The binder, a nanobody, covers a stretch of beta strands and adjoining loops on a sensory transduction regulator from Pseudonocardiaceae (the sequence may be one domain of it). Valines and threonines line the strands, and a run of aspartates makes one part of the site acidic. All structures and binding outcomes here are computed, not measured.

Target sequence: MNTEAADTAELLSRAREALETYLEVHVDDDGALTFSHNGVPCVIQSTQLAEGLTVLSLTCVVGWDLPDDPAFAAKAAERAGQGLFGTLGVQHAERGLDLTLRYAFPAQGLEISALGTLLMLVVSTASQLRAELT

Starting nanobody: QVQLQESGGGLVQPGGSLRLSCAASGSDSRFHIMGWYRQAPGKQREQVATITSSGGTEYADSVKGRFTISRDNAKNTVYLQMNSLKPEDTAVYYCNAIYSDASGEVLTSWGQGTQVTVSS

In silico complex, binder last:
């Protein structure tokens, strides 16, 4: 068993424990965590960026099929600039714009309560963004 | 890029049944969440049902007990069995997938939609 697999598996296990006090979490075949909050689907993965640096990556699917026009893109960019946790991304898709909120951080050594608080801040921000921008 | 192909829509009388299928294509992709959404004229697209790769399901309240989502992971195909259909179920039904590509990036894809019409 290599150290990367053990470190990422442990970090995902801690994230699951932290989140399960707030919501139902599912574990995918590759170990990723999946859940939804107020209709926003989310995926948590773990990646080792370097020896001793293992991160959690949270992706929240905020919206889809949004207007592909400069006024909307500017509104989304202004709202993104007001956030503390997570990067709001705007991607072109076949039918318009898709919105994601992504946050990656080194989570090793965080207490379970702190990890849960941080993850839920991002998840709640994603729900708020859906309500504001879709 | 993952592409989704829906099938199984059509016209049905109230109380009838339909089964929707959606096949996903894309090498080296890992499908986290697949599901069905629907959009009636003049309304926003809403979640109908979703399913994780481990079989965890979520349903809209309006379809609980009438609709069943299932998934064949080997075929990357998701199904929606719709029973006891009502006129208010009339909508375009869209397949959705949330997946990781080969680089580990989490992405979404949508199908083209299939029309379900419930009328006498």
């Amino acid at each position: 068993m290599n150290t990367e697999a053990a470190d990422t598996a442990e970090l995902l296990s801690r994230a699951r424990e932290a989140l399960e006090t707030y919501l139902e979490v599912h574990v995918d075949d590759d170990g990723a965590l999946t859940f939804s909050h107020n209709g926003v689907p989310c995926v948590i993965q773990s990646t080792q960026l370097a020896e001793g640096l293992t991160v959690l990556s949270l992706t929240c699917v905020v919206g889809w099929d949004l207007p592909d026009d400069p006024a909307f893109a500017a509104k989304a960019a202004e709202r993104a600039g007001q956030g503390l946790f997570g990067t709001l991304g705007v991607q072109h898709a076949e039918r318009g714009l898709d919105l994601t909120l992504r946050y990656a951080f080194p989570a090793q050594g965080l207490e379970i309560s702190a990890l849960g608080t941080l993850l839920m801040l991002v998840v709640s921000t994603a729900s708020q963004l859906r309500a504001e921008l879709t | 890029q993952v592409q989704l192909q829906e099938s199984g829509g059509g016209l049905v009388q109230p109380g009838g049944s339909l089964r929707l299928s959606c096949a996903a294509s894309g090498s080296d992709s890992r499908f986290h969440i697949m599901g069905w959404y629907r959009q009636a004229p003049g309304k926003q697209r809403e979640q109908v049902a979703t399913i994780t790769s481990s079989g965890g399901t979520e349903y809209a309240d309006s379809v609980k007990g009438r609709f069943t989502i299932s998934r064949d992971n080997a075929k990357n195909t998701v199904y929606l069995q719709m029973n006891s259909l009502k006129p208010e179920d009339t909508a375009v039904y869209y397949c959705n997938a949330i997946y990781s590509d080969a680089s580990g990036e989490v992405l979404t894809s949508w199908g083209q939609g299939t029309q379900v019409t419930v009328s006498s």

Numbering is sequential along each chain and follows no antibody scheme. Each variant is made from, and compared with, the best design so far, called the incumbent.

## Variant 1: T108Q

Q: True or false: T108Q, in CDR3, weakens binding to the target.

A: False; predicted binding is stronger, and this variant becomes the incumbent. Threonine rests against target V61 and hydrogen-bonds to target D98, whereas glutamine only grazes target V61, G63, W64 and D98. These lighter contacts do not explain the gain.

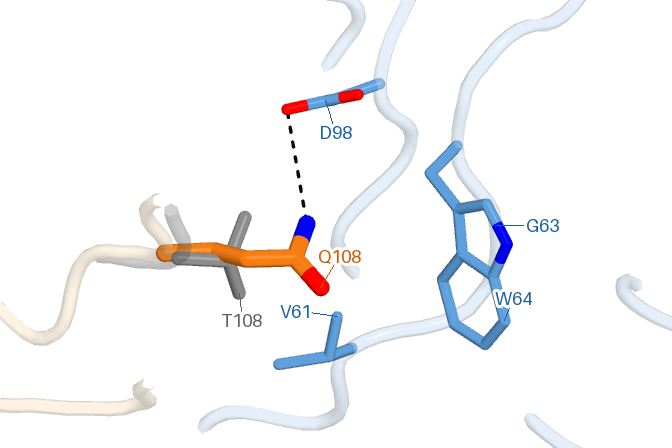
T108Q beside target V61, G63, W64 and D98, with the old side chain gray, the new one orange and target residues blue. Here and below, any dashes link polar atoms that lie close in one sampled model; a bond that most other predictions lack is treated as absent in the text.

## Variant 2: R30V and S54T

Q: Do R30V in CDR1 and S54T in CDR2 cost us any binding?

A: Yes, predicted binding drops, so the incumbent stays. Valine still touches target D30 but cannot form arginine's salt bridge to it. Binder position 54 only brushes the target around H26 with either side chain. The lost charge pair is a plausible cause, though the mutations are not separated.

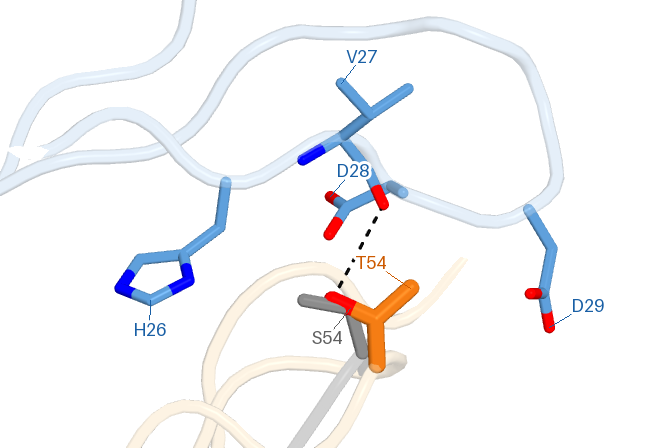
S54T near target H26, V27, D28 and D29.

## Variant 3: V106L and L107E

Q: Is the binder improved by V106L and L107E in CDR3?

A: It appears not; modelled binding worsens greatly, and both are dropped. L106 keeps valine's contact with target V43 and T59, but its backbone hydrogen bond to target R102 disappears, as does the one from binder G104 to target Q45. E107 loses leucine's faint contact with target R102. Together they may shift CDR3 out of position.

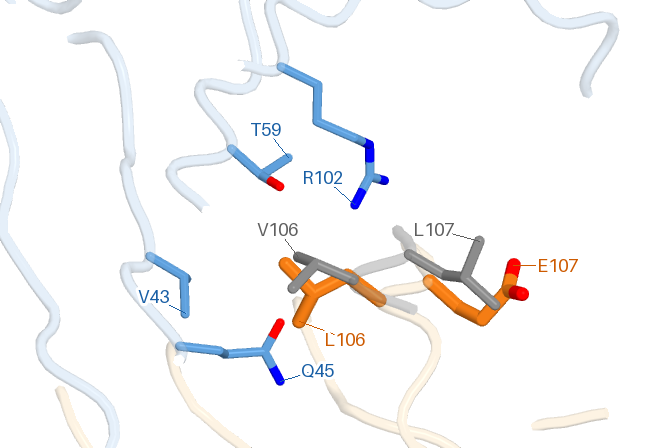
V106L and L107E with target V43, Q45, T59 and R102.

## Variant 4: F31L and H32Y

Q: Do F31L and H32Y, in CDR1, make a better binder?

A: Yes, the prediction says they do, and both join T108Q in the incumbent. Like histidine, Y32 lies against target D28, T34 and V43, but it also reaches target D30 and A32. It trades a hydrogen bond to target D28 for bonds to target D30 and Q45, while binder S100 lets go of Q45. L31 skims target D28, where phenylalanine has no lasting contact. Tyrosine's longer reach and hydroxyl seem to suit this partly polar patch, but the gain belongs to the pair.

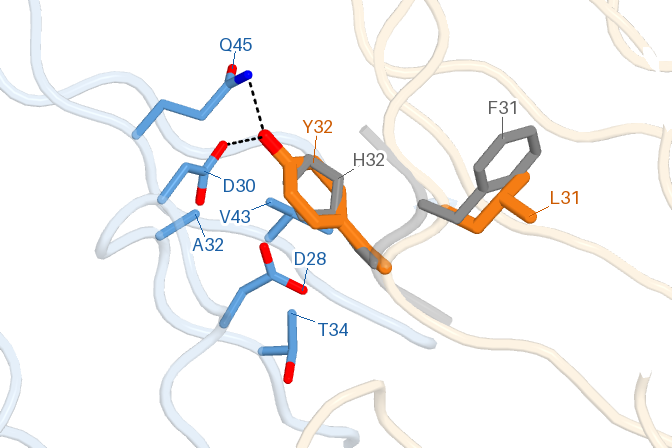
H32Y and F31L with target D28, D30, A32, T34, V43 and Q45.

## Variant 5: S53R

Q: Claim: with S53R in CDR2, the binder beats the incumbent. Agree or disagree?

A: Disagree; computed binding is about equal, and serine stays. Its hydrogen bond to target D28 gives way to salt bridges with target D28 and D29, and binder R30 also pairs with D29. The cost of ordering and dehydrating a long charged side chain may cancel the attraction.

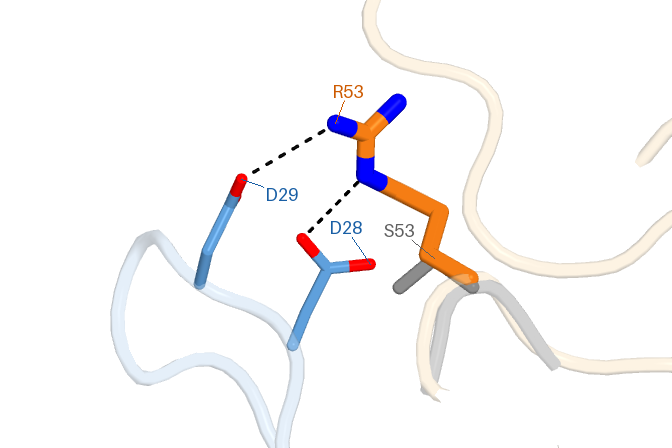
S53R beside target D28 and D29.

## Variant 6: S53E and S100G

Q: Any binding penalty from S53E in CDR2 with S100G in CDR3?

A: Yes, a predicted penalty, so neither is kept. E53 swaps serine's hydrogen bond to target D28 for one to the target's D29 backbone, bringing negative charge close to both aspartates. G100 gives up a light touch on target Q45, and binder Y32 no longer rests on target D30. Repulsion is a likely contributor.

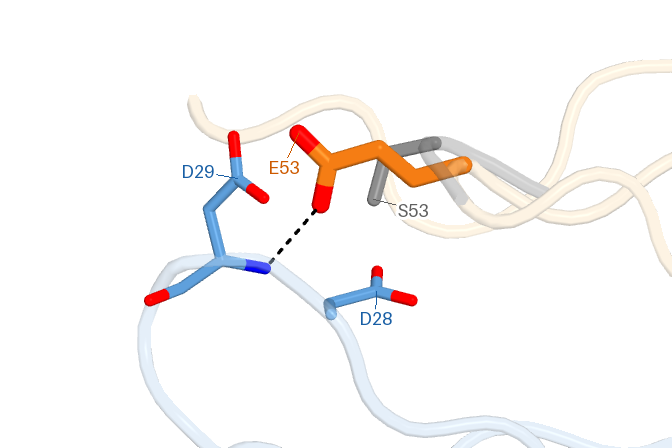
S53E beside target D28 and D29.

## Variant 7: D28I and Q108L

Q: True or false: D28I in the binder's CDR1, with Q108L in CDR3, weakens binding.

A: False; predicted binding barely shifts, and the incumbent stands. Binder position 28 makes no lasting contact either way. L108 settles against target V61 and W64, which glutamine only grazes, while binder Y32 loses its packing against target D30. The added hydrophobic contact brings no evident net gain.

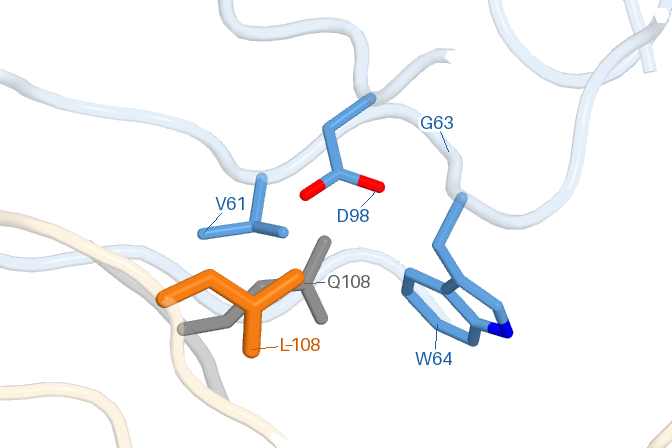
Q108L with target V61, G63, W64 and D98.

## Variant 8: S53H

Q: Does S53H, in CDR2, cost us anything in binding?

A: No cost; modelled binding holds, but without a gain serine remains. Histidine leans on target D28 and D29 in place of serine's hydrogen bond to D28, apparently an even trade.

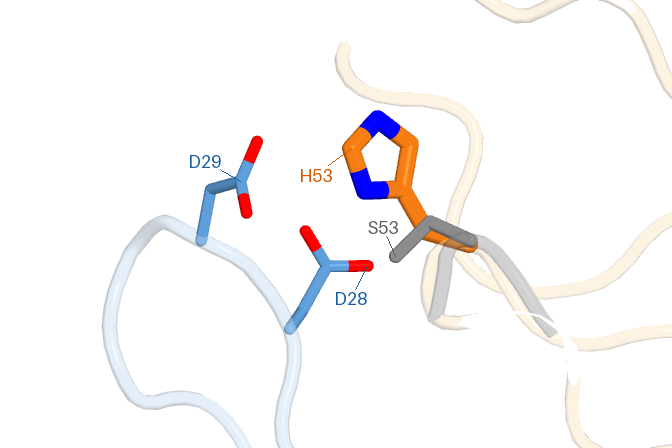
S53H beside target D28 and D29.

## Variant 9: V106L

Q: Is the binder improved by V106L alone?

A: It appears not; predicted binding is far worse, and valine stays. Leucine again meets target V43 and T59 but loses the backbone hydrogen bond to target R102, and binder E105 loses its salt bridge to that arginine. New contacts elsewhere, with target T34, S36 and W64, do not compensate. V106L therefore does harm without L107E, perhaps because its bulk holds the CDR3 backbone off the target.

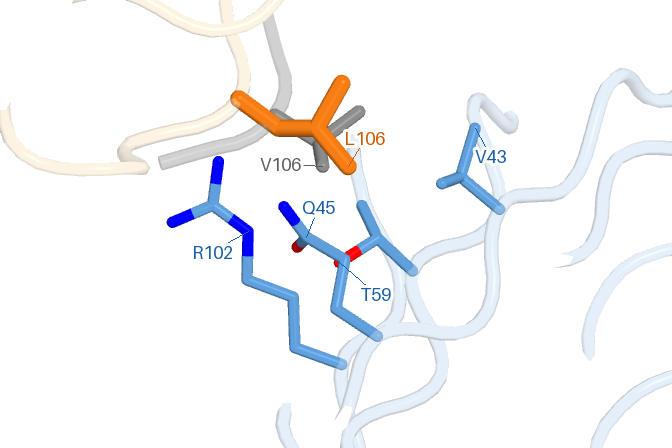
V106L with target V43, Q45, T59 and R102.

## Variant 10: R30L and S100D

Q: Do R30L in CDR1 and S100D in CDR3 make a better binder?

A: No, it is computed to be about the same, and neither is adopted. L30 touches target D30 without arginine's salt bridge. D100 turns a faint contact with target Q45 into a hydrogen bond, though it sits near the like charge of target D30. Elsewhere, binder T52 and S54 gain contacts, while binder E58 loses a hydrogen bond and E105 a salt bridge. Gains and losses may balance.

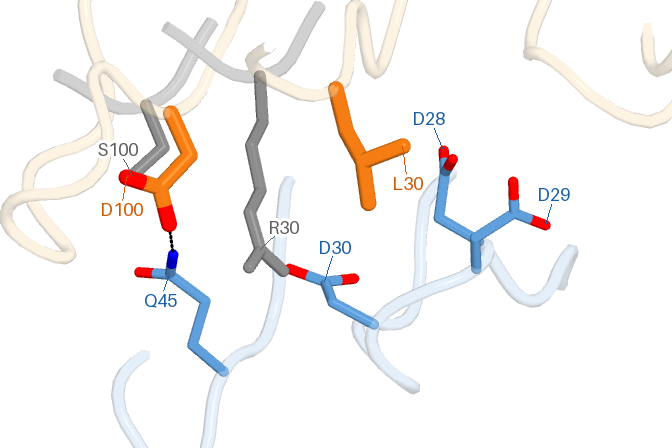
R30L and S100D with target D28, D29, D30 and Q45.

## Variant 11: R30K and I33A

Q: Claim: R30K with I33A, both in CDR1, improves on the incumbent. Agree or disagree?

A: Disagree; the variant is expected to bind worse and is set aside. Lysine leaves target D30 to form salt bridges with target D28 and D29. Alanine lacks isoleucine's contact with target T34, and binder I98 comes off target V61. Since the positive charge survives, lost packing may matter, but either mutation could be responsible.

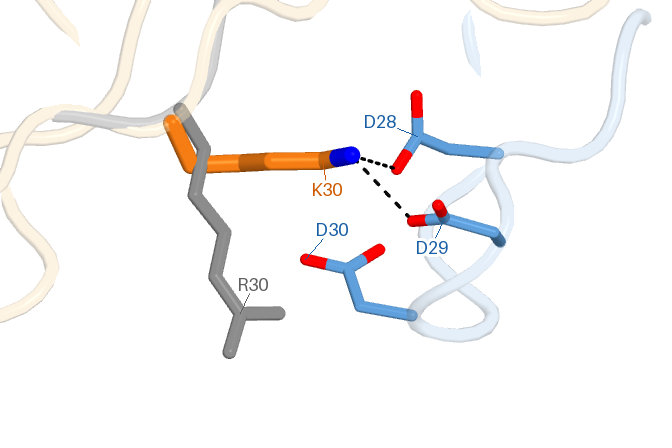
R30K near target D28, D29 and D30.

## Variant 12: S53Q and I98E

Q: Any binding penalty from S53Q in CDR2 with I98E in CDR3?

A: Yes, a large predicted one, and both are discarded. Q53 lies against target D28 and hydrogen-bonds to target D29 instead. E98 takes isoleucine's place on target P41 and V61 and also meets target V43. Putting a charge against this nonpolar patch is the likelier problem, given that binder position 53 tolerates arginine and histidine, but I98E is not tested alone.

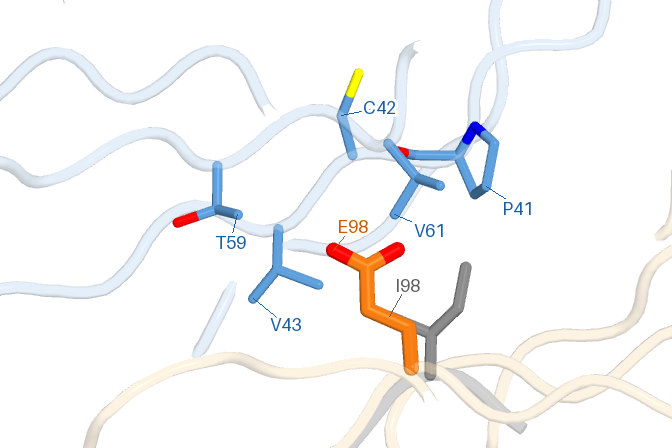
I98E with target P41, C42, V43, T59 and V61.

## Variant 13: V106G

Q: True or false: V106G, in CDR3, makes a weaker binder.

A: True; it is predicted to be far weaker, so valine is retained. The variant cannot be placed reliably on the target, leaving its contacts unknown. Glycine has no side chain to cover target V43 and T59, and its flexibility may loosen the backbone that bonds to target R102.

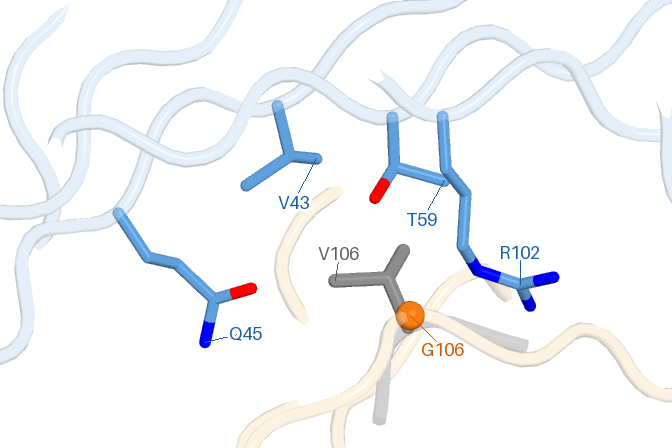
V106G with target V43, Q45, T59 and R102.

## Variant 14: Y32T and V106D

Q: Do Y32T in CDR1 and V106D in CDR3 cost us any binding?

A: Yes, the computed loss is large, and the incumbent is unchanged. No trustworthy bound arrangement emerges, so only the old contacts offer clues. Threonine is probably too short to span target D30 and Q45 as tyrosine does, and aspartate would put a charge where valine meets target V43 and T59.

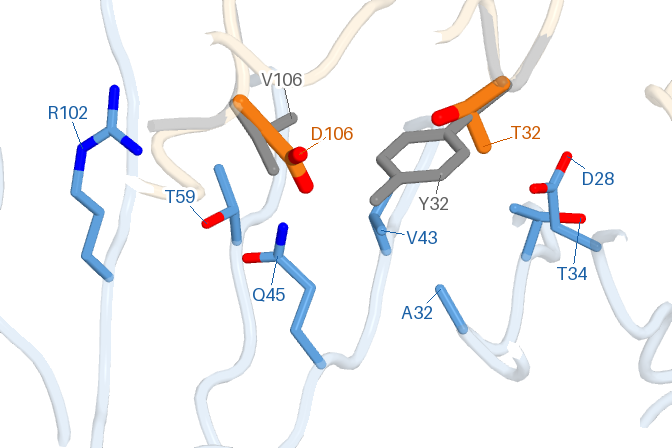
Y32T and V106D laid onto the earlier design's pose, with target D28, A32, T34, V43, Q45, T59 and R102.

## Variant 15: T52V and S54D

Q: Is the binder improved by T52V and S54D in CDR2?

A: It appears so; predicted binding improves, and both enter the incumbent. V52 rests against target H26, as threonine does. Where serine only brushes target H26 and V27, D54 presses against H26 and hydrogen-bonds to it. A carboxylate is a good partner for histidine, which may help, though neither mutation is tested alone.

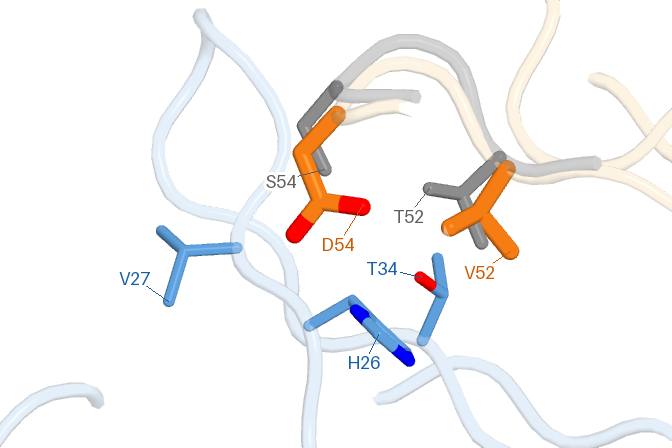
T52V and S54D with target H26, V27 and T34.

## Variant 16: I33Y and Q108H

Q: Do I33Y in CDR1 and Q108H in CDR3 make a better binder?

A: No, a far worse one by prediction, and neither carries forward. Y33 keeps isoleucine's contacts with target T34 and P41 and adds hydrogen bonds to the target backbone at F35 and C42. H108 retains the hydrogen bond that glutamine now makes to target D98, and lies against it and target V61. However, binder framework residues Q39 and R45 lose hydrogen bonds, the first to target R95 and the second to target W64 and D65. The bulkier rings may tilt the nanobody.

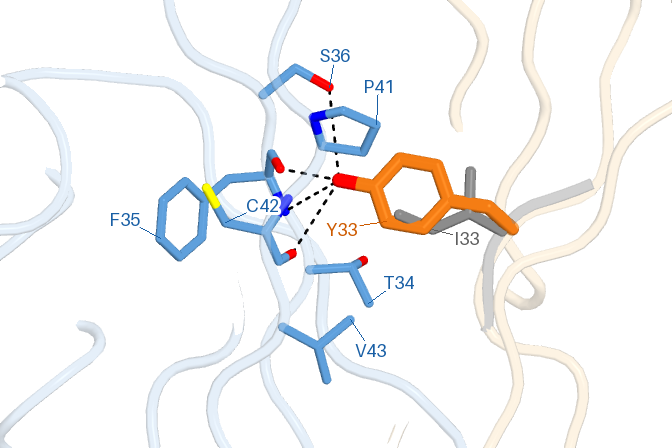
I33Y with target T34, F35, S36, P41, C42 and V43.

## Variant 17: R30Y

Q: Claim: with R30Y in CDR1, the binder outdoes the incumbent. Agree or disagree?

A: Disagree; modelled binding is worse, so arginine stays. In the incumbent it forms salt bridges with target D28 and D30. Tyrosine covers target D28, D29 and D30 and hydrogen-bonds to the D29 backbone, but here these neutral contacts seem unable to replace the charge pairing.

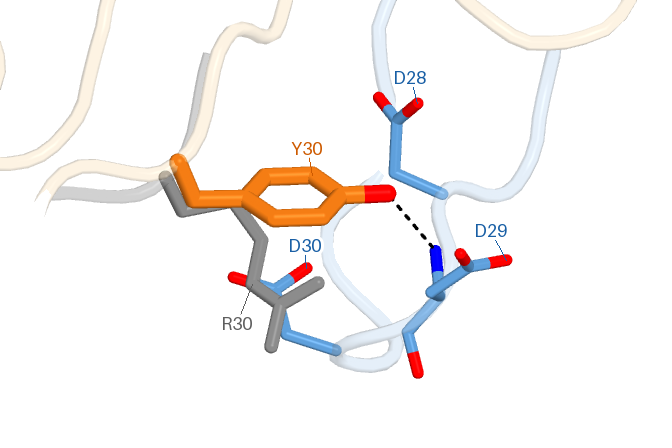
R30Y near target D28, D29 and D30.

## The resulting design

The best design overall is variant 15, carrying F31L, H32Y, T52V, S54D and T108Q. It is predicted to bind far better than the starting nanobody, and its interface is modelled with confidence.

Final sequence: QVQLQESGGGLVQPGGSLRLSCAASGSDSRLYIMGWYRQAPGKQREQVATIVSDGGTEYADSVKGRFTISRDNAKNTVYLQMNSLKPEDTAVYYCNAIYSDASGEVLQSWGQGTQVTVSS

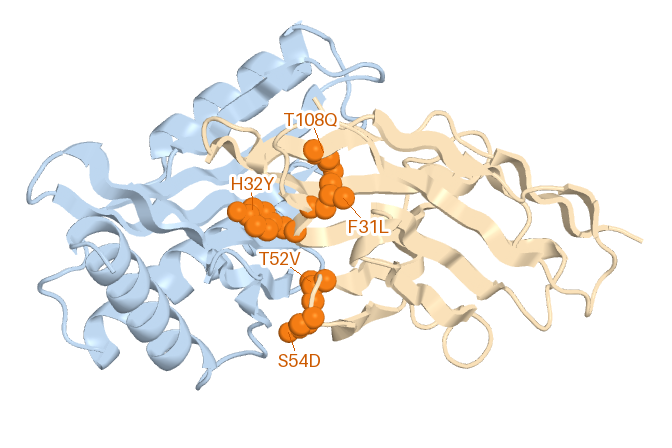
The final complex, with the target pale blue, the binder pale orange and side chains that differ from the start as orange spheres.

## What this target wants

On the strands, the predictions favor nonpolar side chains of closely matched size. The clearest case is binder V106, over target V43 and T59 with its backbone bonded to target R102: both leucine and glycine fare far worse. Paired mutations also support keeping binder I98 on target P41 and V61, and binder I33 on target T34 and P41.

Around the acidic patch, they favor binder R30 for salt bridges, although leucine is tolerated alongside S100D. They also favor binder Y32, introduced with L31, spanning target D30 and Q45, and the binder pair V52 and D54 at target H26. Binder position 53 accepts serine, arginine or histidine about equally. At binder position 108, glutamine is preferred to threonine, and leucine, tried with D28I, does about as well as glutamine.

The predictions argue against resizing binder V106. Less directly, since these mutations come in pairs, they discourage acidic side chains at binder positions 53, 98 and 106, and bulky rings at 33 and 108 together. Extra local contacts do not by themselves improve predicted binding, especially when backbone or framework hydrogen bonds are lost in exchange.